# Designing a minibinder for a Knr4/Smi1-like protein

The target is a Knr4/Smi1-like domain-containing protein from Comamonas serinivorans.

Target sequence: MGMTVVDDVRRFLADFDARVGGPARVLWPHTACELDAAEAALGMRLPLSYRRFLGEFGGCWAGLDVYGLRNDDLLQSTSMVELTREFLDDGWPLPRPCCVFSIDGAGNPIYFDAVGQVCLFDHDLGQASLLAPDFDALMRDVLT

Starting binder: MAREAFEEASDALVEFAEFVGPSIRSAPPPTSDEELEREFEEFYARFVEETGSLASYEKLLKIFKRLWRNRRQ

This is the structural model for those sequences.
Amino acid sequence: MGMTVVDDVRRFLADFDARVGGPARVLWPHTACELDAAEAALGMRLPLSYRRFLGEFGGCWAGLDVYGLRNDDLLQSTSMVELTREFLDDGWPLPRPCCVFSIDGAGNPIYFDAVGQVCLFDHDLGQASLLAPDFDALMRDVLT
Amino acid sequence: MAREAFEEASDALVEFAEFVGPSIRSAPPPTSDEELEREFEEFYARFVEETGSLASYEKLLKIFKRLWRNRRQ
């Protein structure tokens, strides 16, 4: 059915645009070069599926906020590099390295660990939890 | 758990667009930014009361403005 997560996201966004009566966002496709620079800044490789997402859409809302280096204005004017630095500087007990690419409704960071698992650190519980084994699995859950 | 709270917050934008869409499609457009924001405040308050949504006020306002922008075409 959906061949890739990018295909599923594209369909989801088209369906949303139909409900709101027209195109709803500005896309910021990322280049491989700027993503390589982001990896250097983060000290880790980014999951290939997340790189593909950013290559097609940039940072955008696709059922959840997915931050990149530049984002549609529905998202905050920040980057996943800046988000990661801010959470680490604020003392959140996240692994090093990690990449914070989203935030849940309570302000908790959603991040990739060094092996590409998707984790949430829940401030109320004081614990990290596994949300999905990878970005593709997370997006499939979100979009269904 | 964390997944459930996450999913609830993620669905709010779709829910809000469905919540306000019929009114926007049928109402006269607001005549000023102040009127638009006042109308948004009324929808936002009802939406939060009816759904218990945790969605960001600022994000919902942006959706509301986009719905009007798209209609004016």
């Amino acid at each position: 059915m959906g061949m890739t997560v990018v295909d599923d996201v594209r369909r989801f966004l088209a369906d949303f645009d139909a409900r709101v009566g027209g195109p709803a966002r500005v896309l910021w496709p990322h280049t491989a070069c700027e993503l390589d620079a982001a990896e250097a800044a983060l000290g880790m490789r980014l999951p290939l599926s997340y790189r593909r997402f950013l290559g097609e859409f940039g940072g955008c809302w696709a059922g959840l906020d997915v931050y990149g280096l530049r984002n549609d204005d529905l998202l905050q004017s920040t980057s996943m590099v800046e988000l990661t630095r801010e959470f680490l500087d604020d003392g959140w007990p996240l692994p090093r390295p990690c990449c914070v690419f989203s935030i849940d409704g309570a302000g908790n960071p959603i991040y990739f660990d060094a092996v590409g698992q998707v984790c949430l650190f829940d401030h109320d519980l004081g614990q990290a939890s596994l949300l999905a084994p990878d970005f593709d699995a997370l997006m499939r859950d979100v979009l269904t | 758990m964390a997944r459930e709270a996450f999913e609830e917050a993620s669905d709010a934008l779709v829910e809000f667009a469905e919540f306000v869409g019929p009114s926007i499609r049928s109402a006269p457009p607001p005549t000023s930014d102040e009127e638009l924001e006042r109308e948004f405040e009324e929808f936002y308050a009802r939406f939060v009361e009816e759904t218990g949504s945790l969605a960001s006020y600022e994000k919902l306002l942006k959706i509301f403005k986009r719905l009007w922008r798209n209609r004016r075409q």

Nothing here was measured: every structure and every effect on binding is a computed prediction.

## Candidate 1

Given Arg25Lys/Leu67Glu in the binder, predicted binding drops. Leu67, in the binder's third helix, rests against target Val20, while Arg25, in its first helix, only grazes target Arg19. The candidate has no reliable docked position. A carboxylate probably makes a poor neighbor for valine, though either change could be responsible. The starting design remains the incumbent, the best so far.

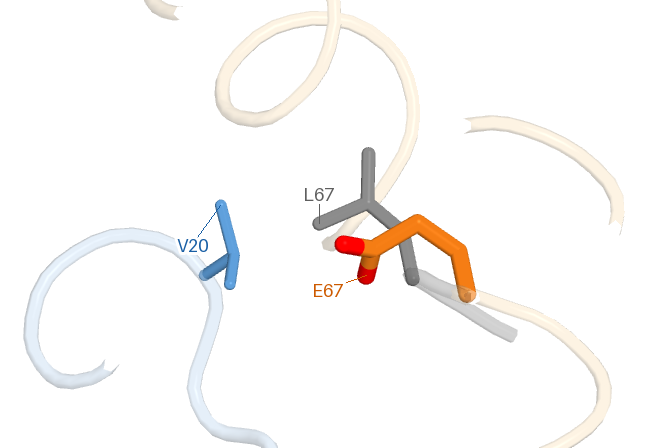
Leu67Glu beside target Val20, with the old side chain in gray, the new one in orange and the target in blue. In every panel, a dashed line is a polar contact in that particular model; the discussion ignores those that don't recur across predictions.

## Candidate 2

Val14Ser/Leu67Val probably leaves the binder holding the target less tightly. In the incumbent, Val14 meets target Phe16 and Leu67 meets target Val20. Serine is polar and valine is shorter than leucine, so both hydrophobic contacts may suffer. The candidate cannot be placed with confidence, and the incumbent stays.

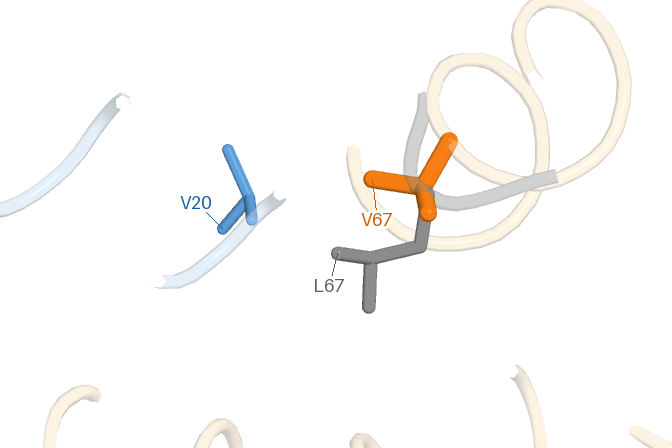
Leu67Val, overlaid on the earlier design's pose, near target Val20.

## Candidate 3

Under Lys59Pro/Leu67Asn, computed affinity goes down. Lys59, in helix 3, forms a salt bridge with target Asp65 and leans on target Leu74. Proline may distort that helix, while asparagine offers an amide to the nonpolar target Val20. No trustworthy pose emerges, and neither change is kept.

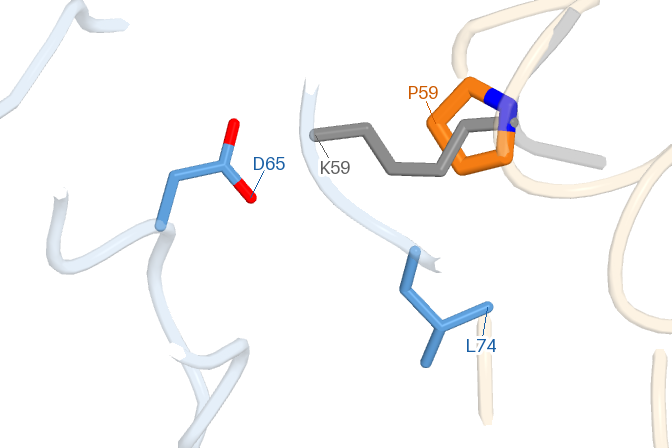
Lys59Pro with target Asp65 and Leu74.

## Candidate 4

The prediction is that Arg3Gln/Leu13Ala/Glu18Lys/Lys59Arg weakens binding. The incumbent's Arg3 pairs with target Asp141, its Glu18 with target Arg19, and its Leu13 lies against target Trp61. The changes neutralize one charge, reverse another and shrink a hydrophobic side chain, while position 59 stays positive. With the docking uncertain, blame cannot be assigned. The incumbent stands.

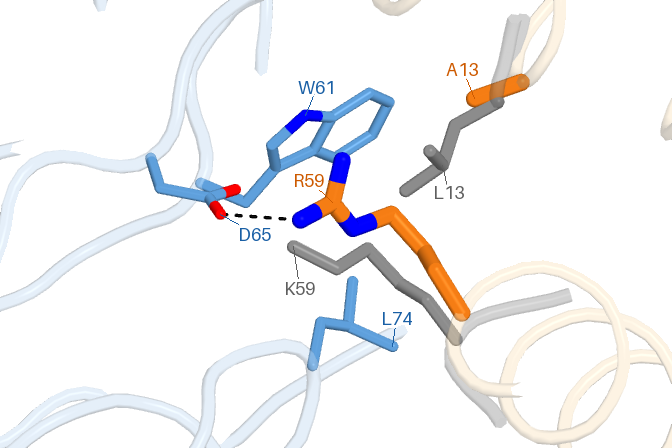
Lys59Arg and Leu13Ala with target Trp61, Asp65 and Leu74.

## Candidate 5

If Arg25Ala/Leu67Phe/Arg69Val is built in, the target is expected to find the binder an essentially unchanged partner. Phe67 covers target Val20 as leucine did, and the two replaced arginines had only brushed the target. Elsewhere, Val14 gains target Phe12, while Arg66 loses its salt bridge to target Asp72. Position 67 seems to tolerate a ring, but the incumbent is retained.

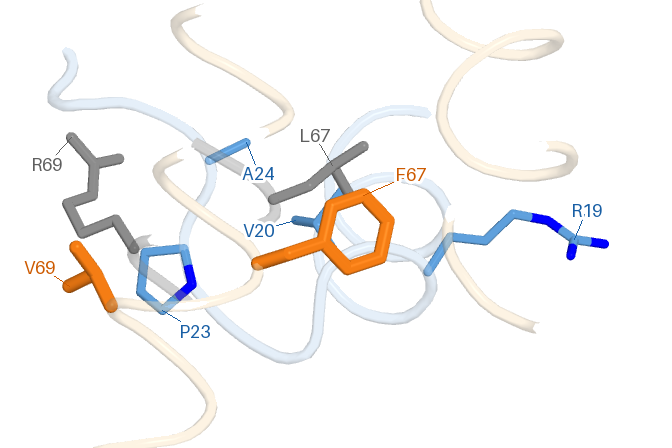
Leu67Phe and Arg69Val with target Arg19, Val20, Pro23 and Ala24.

## Candidate 6

With Gly52Pro/Lys62Arg/Arg66Leu, predicted binding rises. Lys62 made a hydrogen bond to the backbone of target Asp73; Arg62, with more donors, reaches the backbone of target Leu75 too. Leu66 gives up arginine's salt bridges to target Asp72 and Asp73, but Arg69 now pairs with the latter. Pro52 sits in a loop without steady target contact.

Better anchoring to this target loop may outweigh the losses, though no change is isolated. This candidate becomes the incumbent.

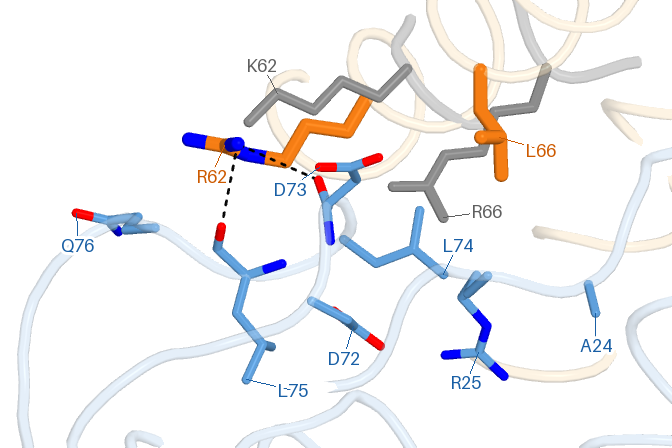
Lys62Arg and Arg66Leu with target Ala24, Arg25 and the stretch from Asp72 to Gln76.

## Candidate 7

Phe6His/Ala17His/Leu67Met is likely to loosen the binder's hold. His6 keeps phenylalanine's contacts with target Leu64 and Val142 and adds a hydrogen bond to the backbone of target Gly63. His17 adds one to the backbone of target Val20, while Met67 loses leucine's faint contact. Moving polar rings out of water onto hydrophobic surfaces may cost more than the new bonds repay. The incumbent stays.

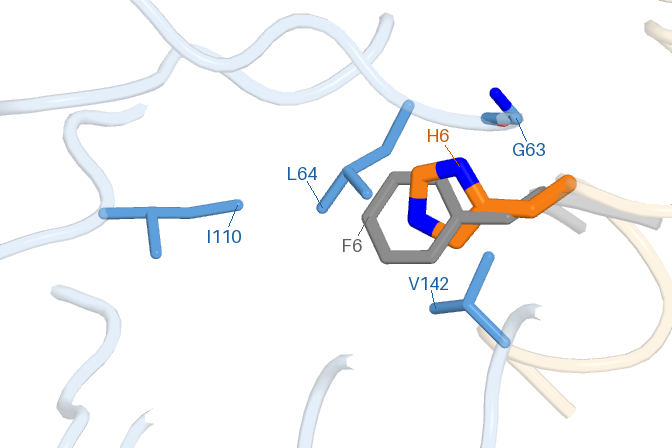
Phe6His with target Gly63, Leu64, Ile110 and Val142.

## Candidate 8

Under Leu13Ile/Arg62Pro, modelled affinity falls sharply. Leu13 fits against target Phe16 and Trp61, and isoleucine branches differently. Proline cannot supply Arg62's hydrogen bonds to the backbone of target Asp73 and Leu75, and may also kink helix 3. The candidate finds no convincing pose and is discarded.

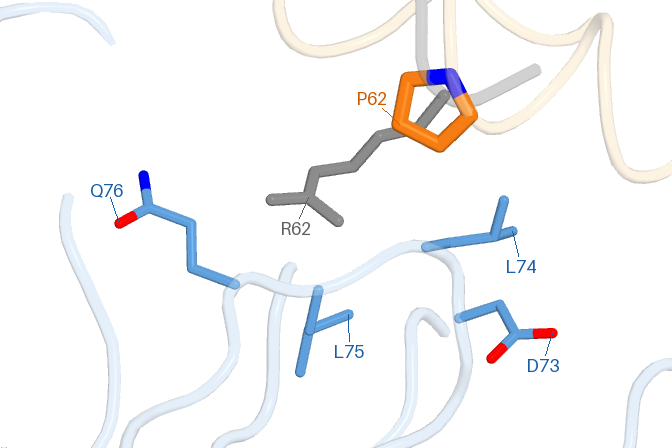
Arg62Pro with target Asp73, Leu74, Leu75 and Gln76.

## Candidate 9

We expect Arg3Tyr/Val14Glu/Lys59Phe/Arg69Lys to weaken binding greatly. Tyrosine replaces an arginine lying against target Asp141, and glutamate brings a charge to target Phe16. Phe59 cannot pair with target Asp65, although Lys69 could in principle still pair with target Asp73. Without a dependable pose, these effects cannot be separated. The incumbent holds.

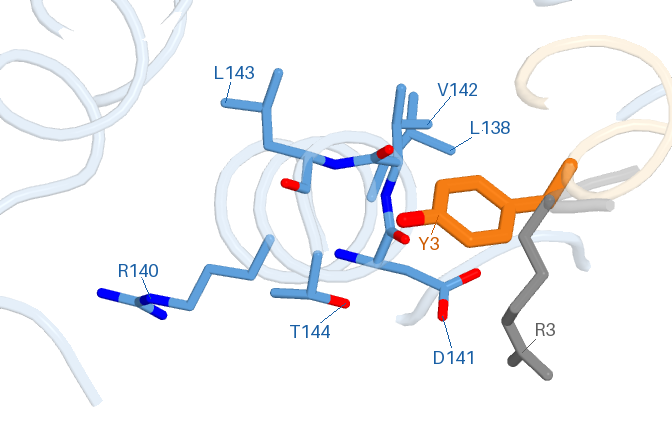
Arg3Tyr, overlaid on the earlier design's pose, near target Asp141, Val142 and Thr144.

## Candidate 10

With Phe6Met/Leu13Phe/Leu66Phe built in, the binder is predicted to be a looser partner. Met6 trades target Val142 for Ile110, and Phe13 keeps target Trp61 but loses Phe16. Phe66 packs more extensively than leucine, against target Pro23, Arg25, Asp73 and Leu74. However, the whole binder shifts, and Arg62 loses its hold on target Asp73 and Leu74. Local gains may thus come at the expense of overall fit. Nothing is carried forward.

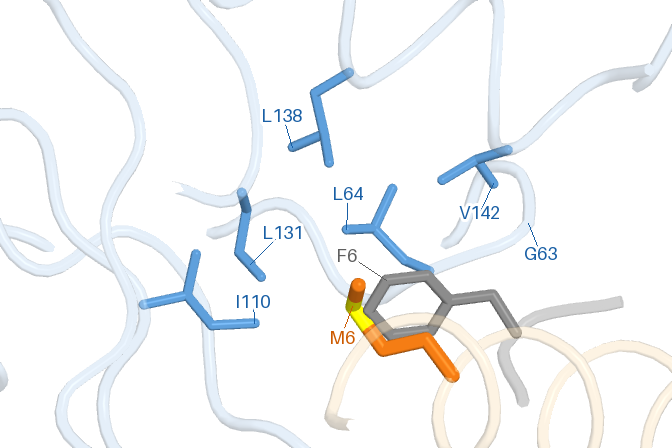
Phe6Met with target Leu64, Ile110 and Val142.

## Candidate 11

Given Glu7Gln/Ser10Thr, computed binding strengthens. Ser10 touched target Trp61, and threonine, with its extra methyl group, reaches target Phe12 as well. Gln7 only skims target Val142 and Thr144, but removes a negative charge near the acidic end of the target chain. Both effects in helix 1 could help, and the pair enters the incumbent.

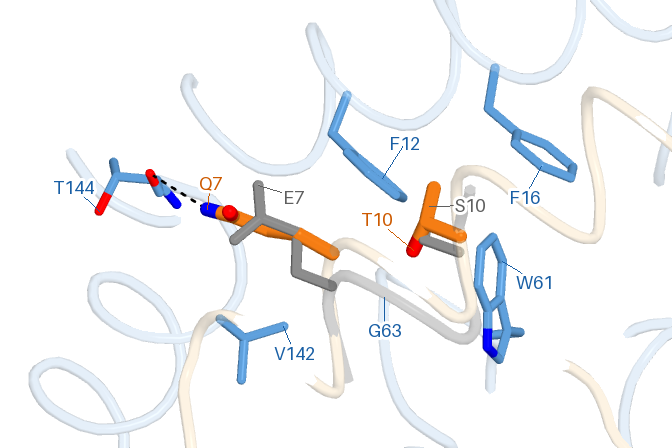
Ser10Thr and Glu7Gln with target Phe12, Trp61, Val142 and Thr144.

## Candidate 12

Gly21Arg/Asp33Glu/Leu54Tyr probably makes the binder hold the target more tightly. The binder's Gly21 had no steady contact, whereas Arg21 donates hydrogen bonds to the backbone of target Arg19 and Val20, where a target helix ends and exposes carbonyls. Thr10 also gains target Phe16. Glu33 in helix 2 and Tyr54 in a loop make no lasting contact, though indirect effects are possible. All three are kept.

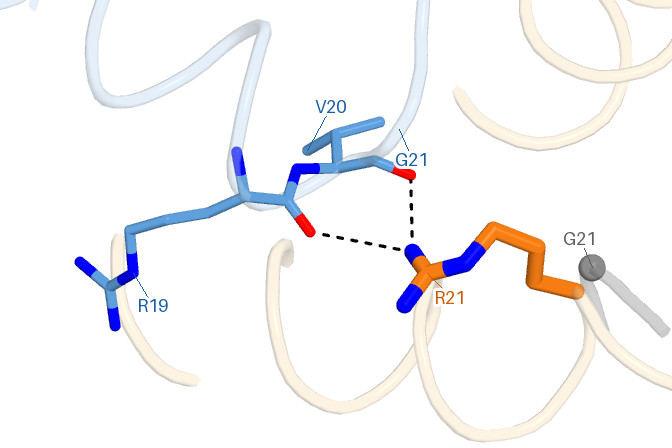
Gly21Arg in the binder with target Arg19, Val20 and Gly21.

## Candidate 13

Under Ala2Ile/Phe6Tyr/Val14Ile/Asn70Ile, predicted affinity goes up. Ile2 settles onto target Leu131, which alanine hardly reached. Tyr6 still meets target Leu64 and Val142, and Ile14 still meets target Phe16 and Arg19. Position 70 moves from target Gly22 and Pro23 to Val20, Gly21 and Ala24. Burying more nonpolar surface is a plausible explanation, and the four changes together make the new incumbent.

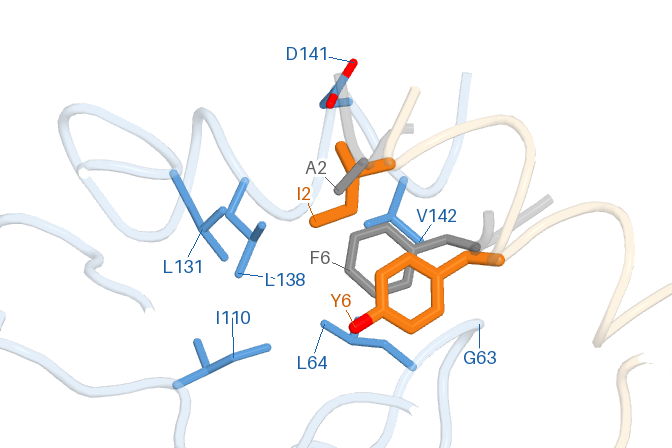
Phe6Tyr and Ala2Ile with target Leu64, Leu131 and Val142.

## Candidate 14

Arg3His/Leu13Phe/Arg62Lys/Ile70Val is expected to weaken binding. His3 forms a hydrogen bond with target Asp141 but loses Thr144. Phe13 and Val70 keep their predecessors' partners. Lys62 drops arginine's bonds to the backbone of target Asp73 and Leu75, and Ile63 slips off target Phe16. The lost backbone bonds are one possible cause, since lysine has fewer donors. The incumbent stays.

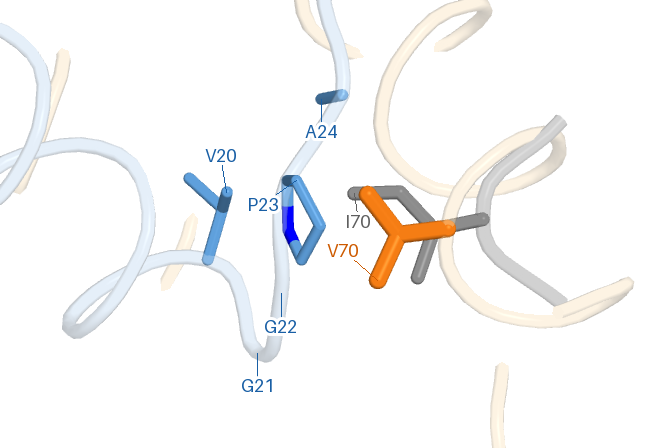
Ile70Val with the target stretch from Val20 to Ala24.

## Candidate 15

If Tyr6Leu/Arg21Ile/Ile70Val is introduced, the target should, by prediction, find the binder a looser partner. Leu6 meets target Leu64 and Val142 without a ring's broad face. Ile21 touches target Val20 but cannot reproduce arginine's hydrogen bond, and the smaller Val70 loses target Val20 and Gly21 while gaining Gly22. Thinner packing and the missing bond may both matter. None of these changes is kept.

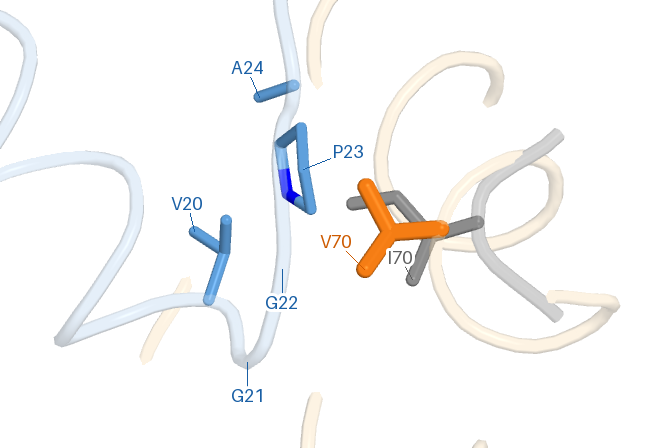
Ile70Val near target Val20, Gly21, Gly22 and Ala24.

## Candidate 16

Given Lys59Leu/Leu66Tyr, modelled binding rises. Leu59 only brushes target Trp61 and surrenders lysine's salt bridge to target Asp65, but Arg62 takes over that pairing as its own loop contacts rearrange. Position 66 moves from target Ala24 and Arg25 to Asp73 and Leu74, a mixed surface that plausibly suits a ring with a polar tip. Gln7 also gains a hydrogen bond to the backbone of target Val142. This candidate becomes the incumbent.

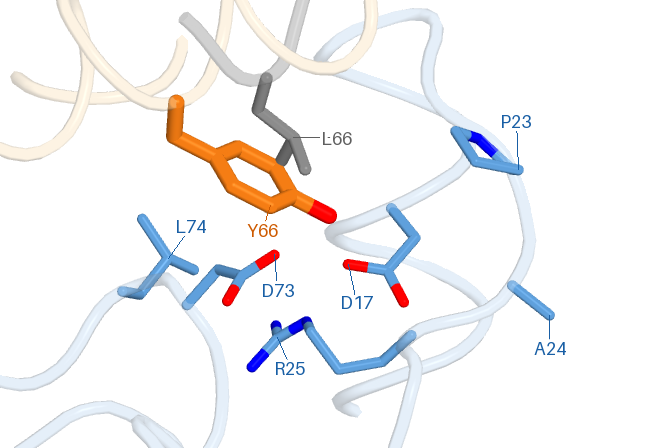
Leu66Tyr with target Ala24, Arg25, Asp73 and Leu74.

## Candidate 17

Arg21Ala/Ser53His/Tyr66Arg probably leaves the binder holding the target far less tightly. Arg66 forms salt bridges with target Asp17 and Asp73, but also comes close to the positive target Arg25, and Arg62 loses target Asp65. Ala21 gives up a marginal contact, and position 53, in a loop, has no steady one either way. Repulsion and loss of the ring may outweigh the new ion pairs. The incumbent stands.

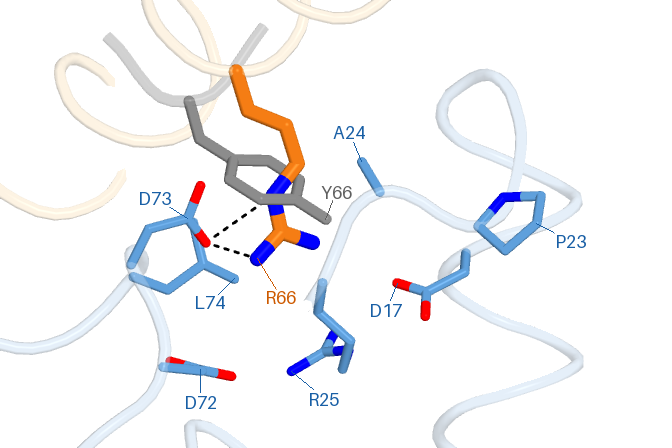
Tyr66Arg with target Asp17, Arg25, Asp73 and Leu74.

## Candidate 18

Under Gln7Glu/Leu59Met/Tyr66Leu/Arg69Thr, computed affinity goes down steeply. Glu7 lacks an amide donor and loses the backbone bonds to target Val142 and Thr144. Leu66 and Thr69 both let go of target Asp73, and Arg62 again loses target Asp65. Met59 packs more firmly on target Trp61, but apparently cannot offset losses in both helices. The incumbent stays.

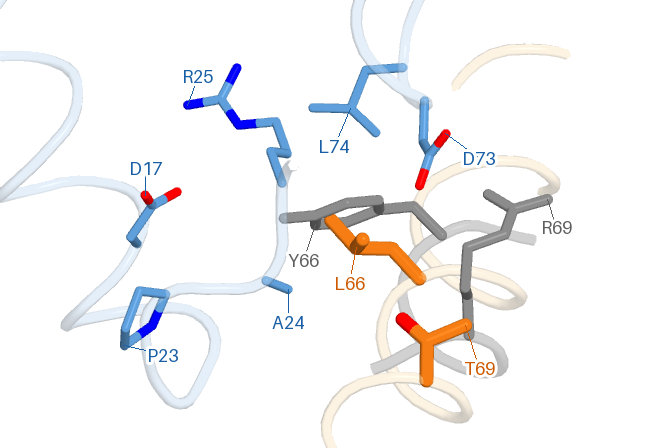
Tyr66Leu and Arg69Thr with target Ala24, Arg25, Asp73 and Leu74.

## Candidate 19

The prediction is that Met1Ser/Tyr6Phe leaves binding about the same. Neither residue at position 1 makes steady contact, and Phe6 meets target Leu64 and Val142 just as tyrosine does. The ring therefore seems to matter more than its hydroxyl. The incumbent is retained.

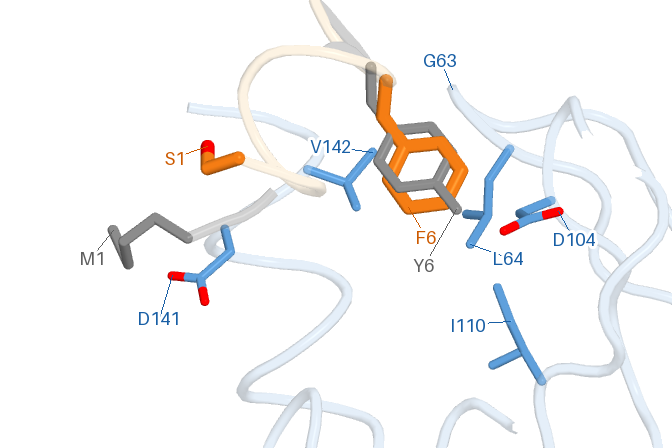
Tyr6Phe and Met1Ser, shown with target Gly63, Leu64, Ile110 and Val142.

## What the predictions favor

The best design is candidate 16, which accumulates the changes from candidates 6, 11, 12, 13 and 16. It is predicted to bind far better than the starting design, with a confidently modelled interface.

Final binder: MIREAYQEATDALIEFAEFVRPSIRSAPPPTSEEELEREFEEFYARFVEETPSYASYELLLRIFKYLWRIRRQ

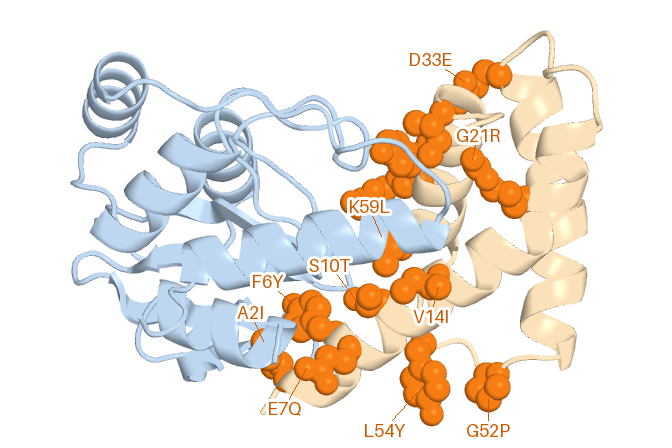
The final complex, with the target in pale blue, the binder in pale orange and side chains that differ from the start as orange spheres.

Because the changes came in groups, preferences at single positions are inferences. In the binder's first helix, the predictions favor a largely hydrophobic face. Ile2 meets target Leu131, and tyrosine or phenylalanine at 6 covers target Leu64 and Val142. Thr10, Leu13 and Ile14 share the aromatic patch of target Phe12, Phe16 and Trp61, and a small Ala17 rests on target Val20. At the edge, Arg3 lies against target Asp141, while a neutral Gln7 bonds to the target's terminal backbone.

In the third helix, they favor a mixed surface. Arg62 pairs with target Asp65 and bonds to the backbone of target Leu74. Tyr66 covers target Asp73 and Leu74, with Arg69 also against target Asp73. Ile63 and Ile70 supply nonpolar packing on target Phe16 and Pro23.

The predictions argue against proline in helix 3, polar side chains at 14 or 67, replacing Leu13 or Arg62, and histidine or a nonaromatic residue at 6. They also disfavor returning to glutamate at 7, or to arginine at 66, where it approaches target Arg25. Extra hydrogen bonds and salt bridges appear to be a poor trade when they disturb the hydrophobic fit.